Interviewer: What is the target?

Designer: An RNase III domain-containing protein from Verrucomicrobiota, possibly just one domain of it. The site is a mostly helical surface with an adjoining loop, mixing hydrophobic and charged side chains.

Interviewer: The target sequence is: MKKANSKLDPKRREQELAWIGDTILDLYARTWILENYGTVSGEILRSMTSNQFLACFGNPTSVEARIGVLYREEGMDAAFSWIESELLPLFKKQRKNSR

Our starting design, an 83-residue minibinder, is: QDEDEEERRRRAAEEGRREFEEFLEEQGVEPGKFDPRLLRLFVRLFVELYLAAEDSEDAGEDAEEAREELEDLKRLIRRLARS

Here is the predicted structure of the unmutated complex.
């Protein structure tokens, strides 16, 4: 069976990249939670990766696709650095204010 | 003794690493599919969740949550492997 070629369909390509970006963001979040709290936390993970949080930066699918592009083109470190510089500061601010 | 607990935890971590390797084999993931740094991250996360699931004696909710999170991590890795 010939797989549908996402390289020819921009919408499908964005969805595939967003799936990758969602995964990379999830991995970043799990790593950050483990490093900062010393344990796993599903509650914090869900808030860091929620569409509600991502919507602060634009369409959640587009934000995730941006991360996916960075991962594919520049690798894990570039994608993690972008998340750390562009998304994490607001998340920290929101958690601090909700205390 | 405390030494027995430390060795048990170390052995469980080794079991977690083997489980991760078996998981990748079952998914048909070639050894060079992932960047080595990403693989180390997968192993670290997988093992921590494996230990959390095994460490609970009768904290059923904590162990169940860890097992669910481990399955979620497997789904994420599977997603990356197929893309």
């Amino acid at each position: 069976m010939k797989k549908a070629n996402s390289k020819l369909d921009p919408k499908r390509r964005e969805q595939e990249l967003a799936w990758i970006g969602d995964t990379i963001l999830d991995l970043y979040a799990r790593t950050w939670i483990l490093e900062n709290y010393g344990t796993v936390s599903g509650e914090i993970l869900r808030s860091m990766t929620s569409n509600q949080f991502l919507a602060c930066f634009g369409n959640p699918t587009s934000v995730e696709a941006r991360i996916g592009v960075l991962y594919r083109e520049e690798g894990m470190d570039a994608a993690f650095s972008w998340i750390e510089s562009e998304l994490l500061p607001l998340f920290k601010k929101q958690r601090k204010n909700s205390r | 003794q405390d030494e027995d607990e430390e060795e048990r935890r170390r052995r469980a971590a080794e079991e977690g690493r083997r489980e991760f390797e078996e998981f990748l084999e079952e998914q048909g993931v070639e050894p060079g599919k992932f960047d080595p740094r990403l693989l180390r991250l997968f192993v670290r996360l997988f093992v921590e969740l494996y230990l959390a699931a095994e460490d609970s004696e009768d904290a059923g909710e904590d162990a169940e949550e860890a097992r669910e999170e481990l399955e979620d991590l497997k789904r994420l890795i599977r997603r990356l492997a197929r893309s």

How do they fit together?

Designer: The binder's second helix lies against the target's Leu27, Thr31, Met76 and Phe80, and its third against Trp19, Ile20, Thr23 and Ile24. Every structure and effect here is computed, and nothing is measured. Each mutant is compared with the baseline, the best design so far.

Interviewer: Suppose L45Y and S83F are introduced. What happens to binding?

Designer: It probably weakens greatly. In the baseline, the binder's Leu45 packs against the target's Arg30, and Ser83 against Ile20. The mutant has no reliable placement, so I can't say which aromatic ring is responsible.

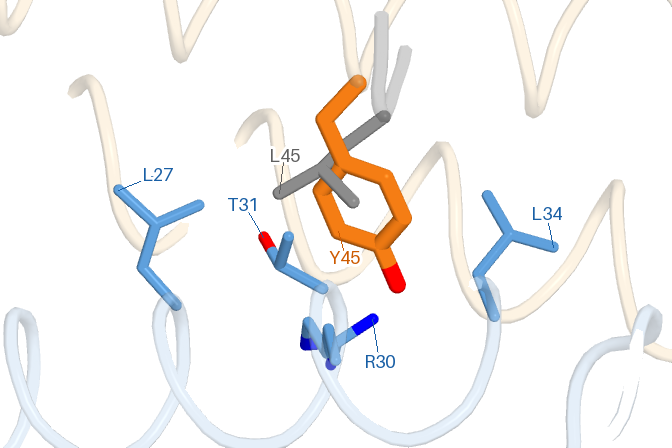
L45Y, with the old side chain gray, the new one orange, and target residues Leu27, Arg30, Thr31 and Leu34 blue. These views use one predicted model apiece and draw its polar contacts as dashes; some don't hold up in repeat predictions, and the text doesn't count them.

Interviewer: How would you describe the impact of L38I with D72Y?

Designer: Strongly negative, most likely. The binder's Leu38 rests on the target's Met76, while Asp72 grazes Arg30. Branching nearer the backbone may spoil the first fit, or losing a negative charge may hurt the second, but the mutant's position is too uncertain to tell.

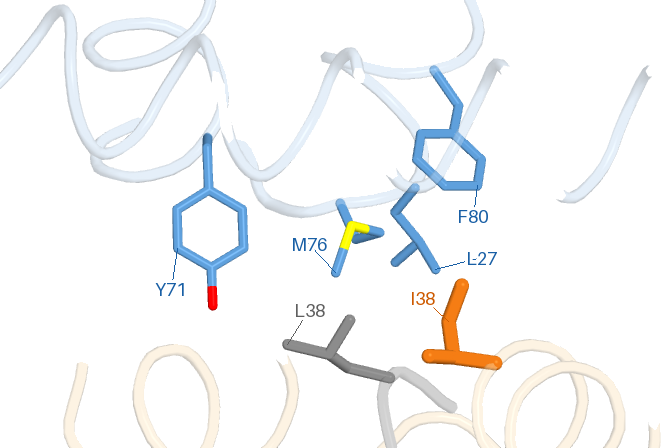
L38I, with target residues Leu27, Tyr71, Met76 and Phe80.

Interviewer: What is the predicted consequence of R44A with L73V?

Designer: Negligible. The binder gives up Arg44's salt bridge to the target's Glu35, while Val73 packs against Arg30, which leucine only brushed. Either both matter little or they cancel. The starting design remains the baseline.

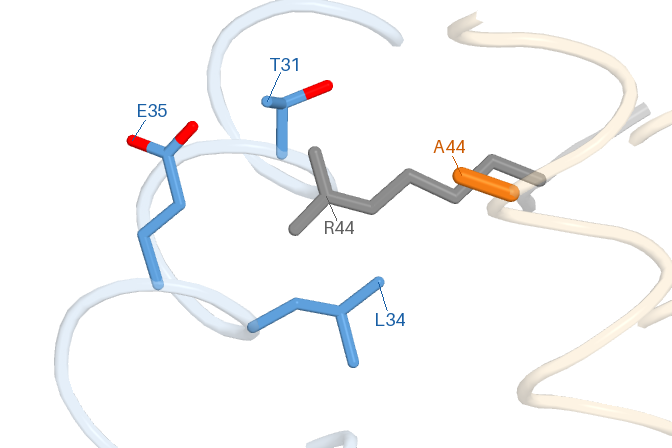
R44A, with target residues Thr31, Leu34 and Glu35.

Interviewer: How would E69S with L73V change the interaction?

Designer: It is predicted to strengthen it. The binder's Glu69 only skims the target's Arg30 and Gly42, whereas Ser69 hydrogen-bonds to Arg30. Val73 packs against that arginine too, and Asp72 gains a salt bridge with it. The binder's Arg44 and Leu76 also add packing, on Glu35 and Leu27 respectively. Shorter side chains may let Arg30 settle in. Both mutations enter the baseline.

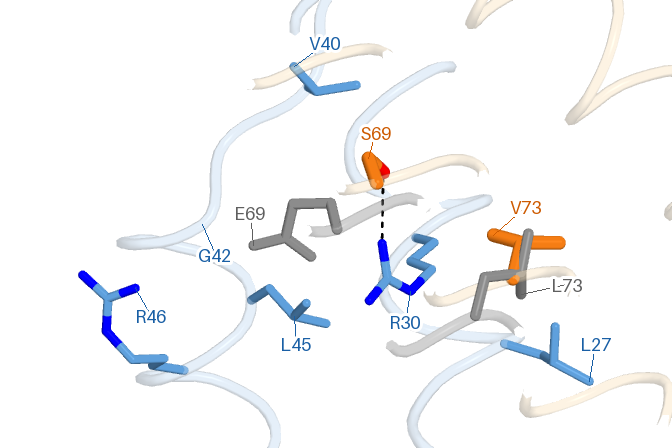
E69S and L73V, with target residues including Leu27, Arg30, Val40 and Gly42.

Interviewer: Does L38Q with L80Q impair binding?

Designer: Yes, severely, by prediction. The binder's Leu38 covers the target's Met76, and Leu80 sits among Thr23, Ile24 and Tyr71. The mutant finds no convincing arrangement, plausibly because polar amides are poor substitutes on these largely hydrophobic patches.

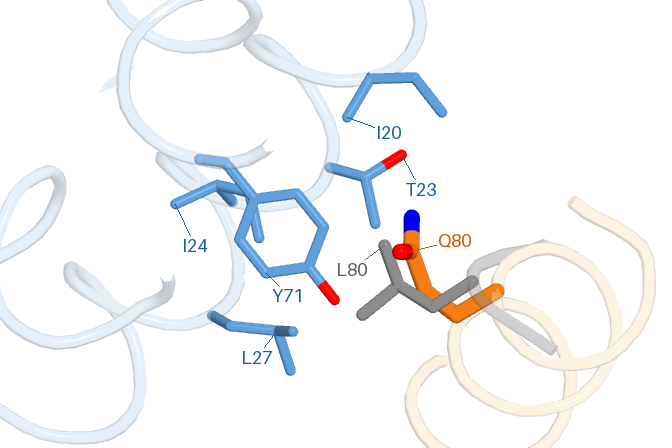
L80Q laid onto the earlier design's pose, with target residues Ile20, Thr23, Ile24, Leu27 and Tyr71.

Interviewer: Does the mutant with L38Q and L80V bind less well than the baseline?

Designer: Yes, much less well in the prediction, again with no dependable pose. Valine keeps position 80 hydrophobic but has less reach toward the target's Ile24 and Tyr71. Since both mutants share L38Q, that mutation alone could explain both results.

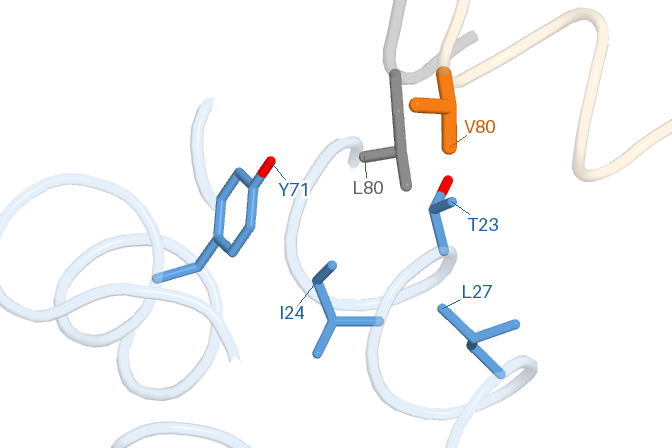
L80V, with target residues Thr23, Ile24, Leu27 and Tyr71.

Interviewer: Suppose we introduce E48L and R79H. What happens?

Designer: Binding probably becomes far weaker. The binder's Glu48 leans on the target's Leu34. Arg79 packs against Trp19 and Thr23, hydrogen-bonds to Thr23 and forms a salt bridge with Asp22. Histidine, shorter and mostly neutral, is unlikely to do all that, though without a trustworthy pose I can't exclude E48L.

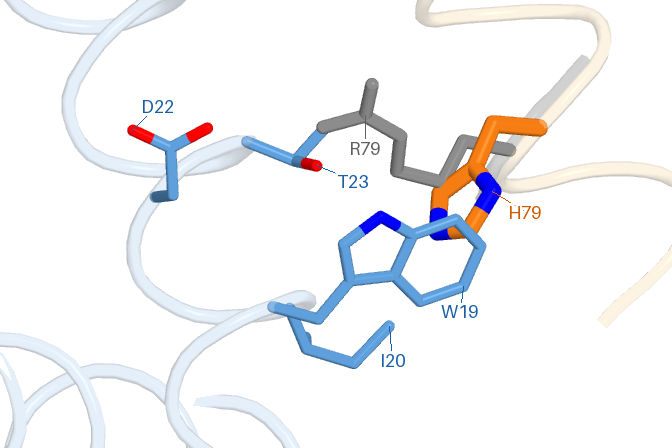
R79H laid onto the earlier design's pose, with target residues Trp19, Ile20, Asp22 and Thr23.

Interviewer: What is the impact of R82A with S83L?

Designer: Positive, most likely. Binder position 82 makes no lasting contact either way. At the chain's end, Ser83 now only brushes the target's Ile20 and Arg72, while Leu83 packs against Ile20 and Tyr71. That hydrophobic cover is a plausible cause, although alanine may also stabilize the helix. Both are carried forward.

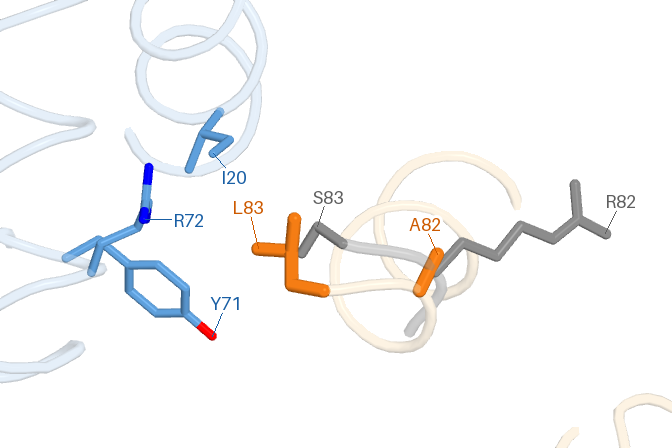
S83L and R82A, with target residues Ile20, Tyr71 and Arg72.

Interviewer: Give me the predicted consequence of L49T.

Designer: Improvement. The binder's Leu49 packs against the target's Val40, yet Thr49 hardly touches Val40 or Leu34. The gains lie elsewhere in the binder: Leu41 packs on Leu27, Ser69 on Val40 and Asp72 on Arg30, though Val73 loses Arg30. Perhaps the smaller residue lets the helices seat better. Thr49 joins the baseline.

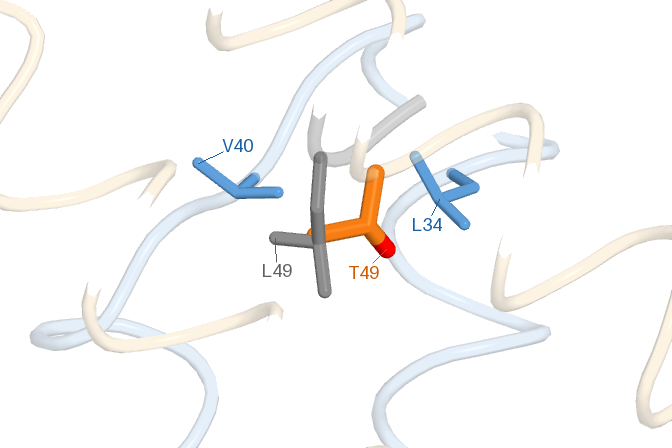
L49T, with target residues Leu34 and Val40.

Interviewer: How would L38Y with L41V change the interaction?

Designer: It would likely weaken it. The binder's Tyr38 keeps leucine's contact with the target's Met76, hydrogen-bonds to its backbone and adds Gly75. But Val41 retains only Met76 and Phe80, where Leu41 also reaches Leu27 and Thr31. That lost packing may outweigh the additions.

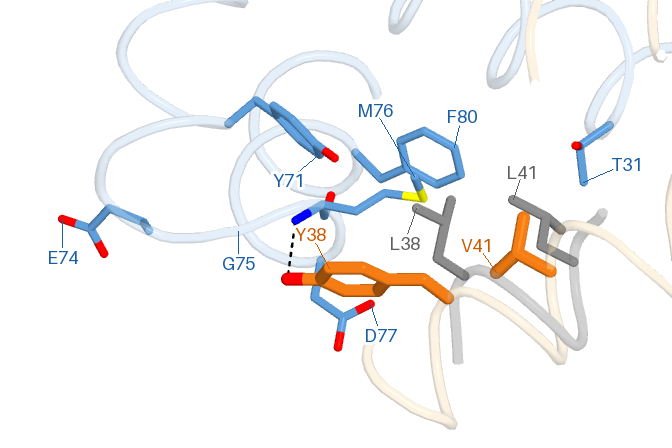
L38Y and L41V, with target residues including Thr31, Gly75, Met76 and Phe80.

Interviewer: Does L38M alone impair binding?

Designer: Yes, it is predicted to. The binder's Met38 still packs against the target's Met76 and adds Tyr71, so the contacts don't explain the decline. Leucine's more compact, less flexible shape may suit this spot better.

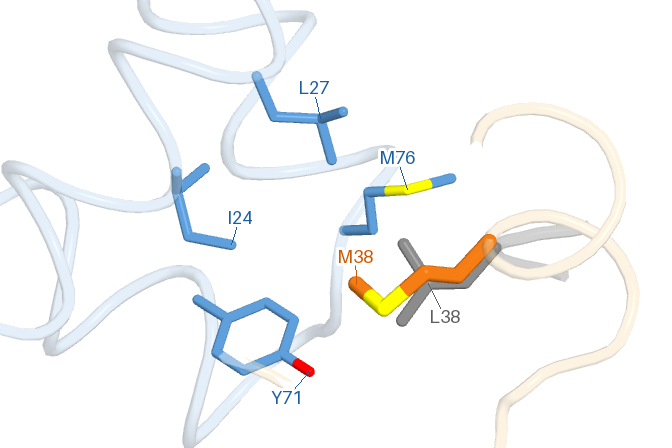
L38M, with target residues Ile24, Leu27, Tyr71 and Met76.

Interviewer: Does the mutant with L45Y and L83F bind less well?

Designer: No, it is expected to bind about as well, in a shifted pose. Binder residue 45 trades the target's Arg30 for Val40, and Phe83 adds Tyr71 and Arg72 to Ile20. The binder's Phe34 and Asp35 reach Met76, but Asp35 nears the like-charged Asp77, Arg37 loses its salt bridge, and Leu41 leaves Leu27 and Met76. The same two aromatics fared far worse in the starting design, so context evidently matters. The baseline stays.

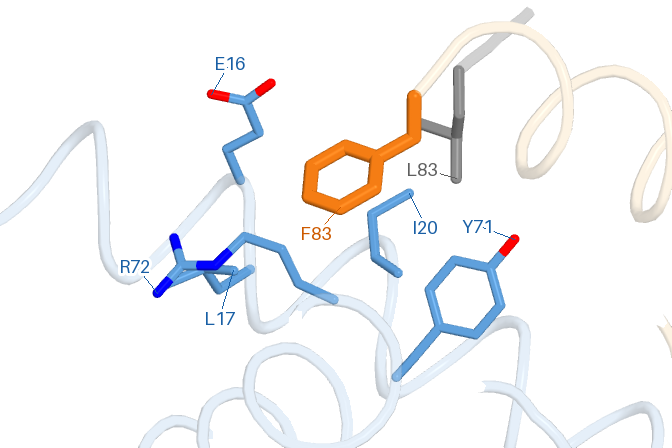
L83F, with target residues including Ile20, Tyr71 and Arg72.

Interviewer: Suppose A66F and R79L go in. What happens to binding?

Designer: It probably weakens. The binder's Phe66 packs against the target's Val40, which alanine only grazed. Leu79, however, just brushes Thr23, giving up arginine's hydrogen bond and its contacts with Trp19 and Asp22. Packing is also reshuffled elsewhere, so the arginine's loss is a likely cause but not an isolated one.

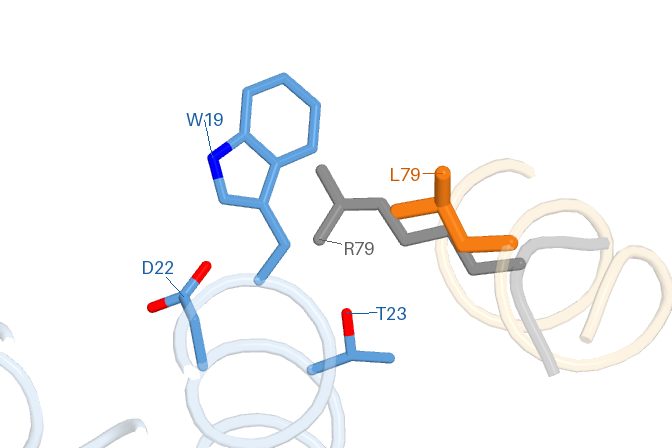
R79L, with target residues Trp19, Asp22 and Thr23.

Interviewer: How would you describe the impact of R44Y with A52I?

Designer: Favorable, most likely. The binder's Tyr44 gives up the salt bridge with the target's Glu35 but packs against both Glu35 and Leu34. Ile52 packs against Thr39 in the target's loop, which alanine scarcely reached, and Leu45 gains Leu27 and Thr31. Broader nonpolar contact seems to repay the lost ion pair. The two share the credit and both enter the baseline.

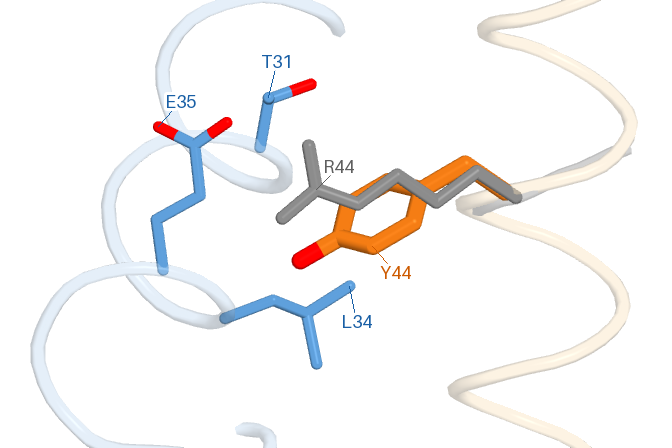
R44Y, with target residues Thr31, Leu34 and Glu35.

Interviewer: A verdict on the predicted consequence of A12L with L41E?

Designer: Decline. Binder position 12, in the first helix, has no steady hold on the target either way. Glu41 keeps the target's Met76 but loses Leu27, Thr31 and Phe80, and sits near the negative Glu35. Lost hydrophobic packing and charge repulsion are the probable reasons.

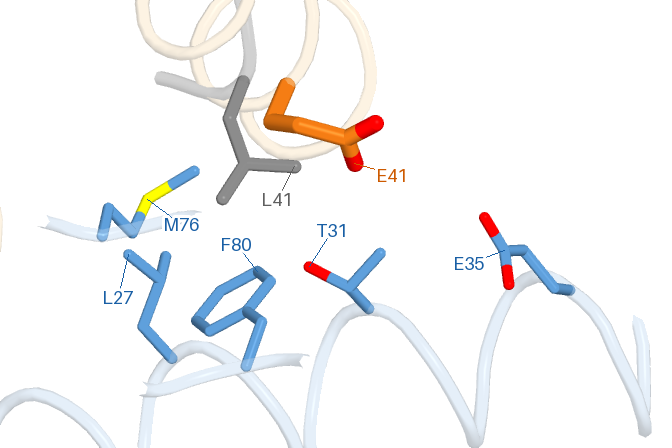
L41E, with target residues Leu27, Thr31, Glu35, Met76 and Phe80.

Interviewer: How would R37V with I52D change the interaction?

Designer: It is expected to weaken it. The binder's Val37 cannot replace arginine's salt bridge to the target's Asp77. Asp52 still packs against Thr39 and adds hydrogen bonds to it and to Val40's backbone, but these may not repay the cost of taking a charge out of water. The binder's Leu41 also loses Leu27, and Tyr44 trades Leu34 for Thr31. Either mutation could be responsible.

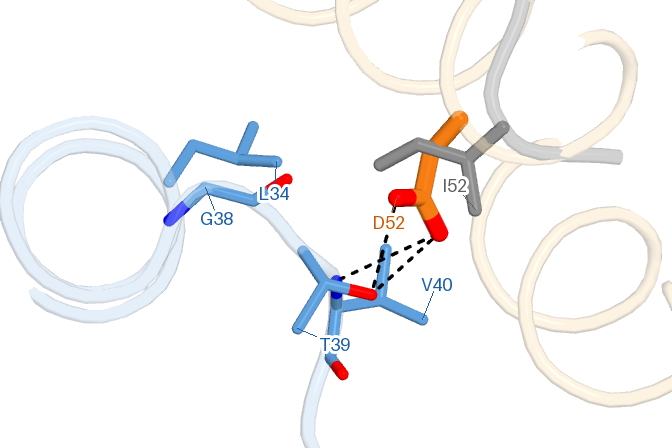
I52D, with target residues Leu34, Gly38, Thr39 and Val40.

Interviewer: Does E7A with R37K impair binding?

Designer: No, predicted binding is essentially intact. Binder position 7 makes no steady contact before or after, and Lys37 preserves the salt bridge with the target's Asp77, suggesting that either positive side chain serves. The baseline is unchanged.

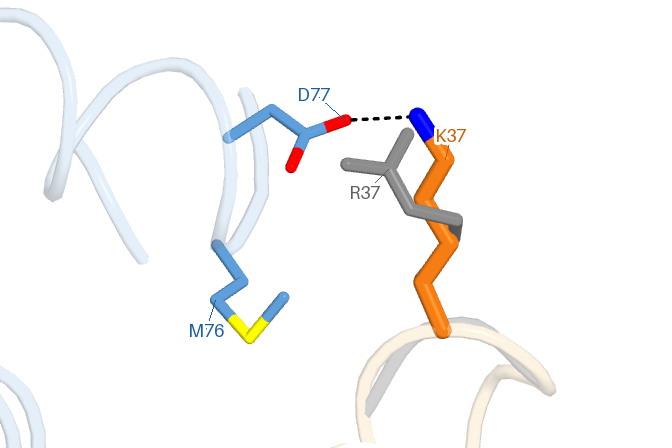
R37K, with target residues Met76 and Asp77.

Interviewer: Which design comes out best overall?

Designer: The one carrying R44Y, L49T, A52I, E69S, L73V, R82A and S83L. It is predicted to bind far better than the starting design, with a confidently modelled interface.

Its sequence is: QDEDEEERRRRAAEEGRREFEEFLEEQGVEPGKFDPRLLRLFVYLFVETYLIAEDSEDAGEDAEEARESLEDVKRLIRRLAAL

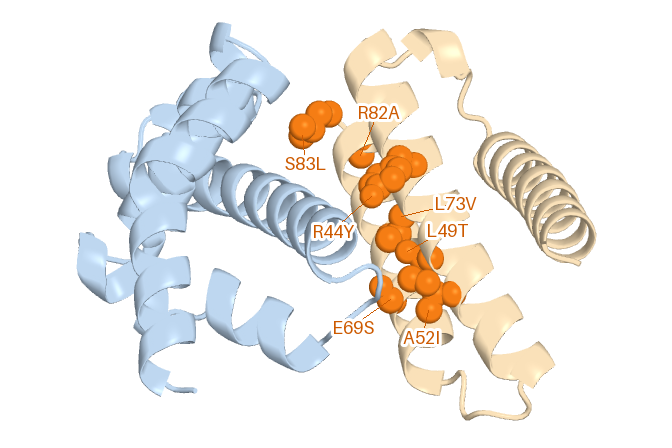
The final complex, with the target pale blue, the binder pale orange and the side chains that differ from the start as orange spheres.

Interviewer: So what does this target want from a binder?

Designer: The predictions favor a hydrophobic center on the binder's second helix: Leu38 on the target's Met76, Leu41 among Leu27, Thr31, Met76 and Phe80, and Phe42 and Leu45 alongside on Leu27. Further along, they favor Tyr44 over Leu34 and Ile52 against Thr39, with the smaller threonine at 49. The binder's Leu76, Leu80 and Leu83 cover the target's patch around Ile20, Thr23 and Ile24.

Polar residues do well with specific partners: arginine or lysine at binder position 37 for the target's Asp77, Ser69 and Asp72 for Arg30, and Arg79 for Asp22 and Thr23.

They argue against replacing the binder's Leu38, even with methionine, shrinking or charging Leu41, or giving up Leu80 or Arg79, though only the Leu38 case rests on a lone mutation. Extra contacts by themselves are no guarantee of better predicted binding.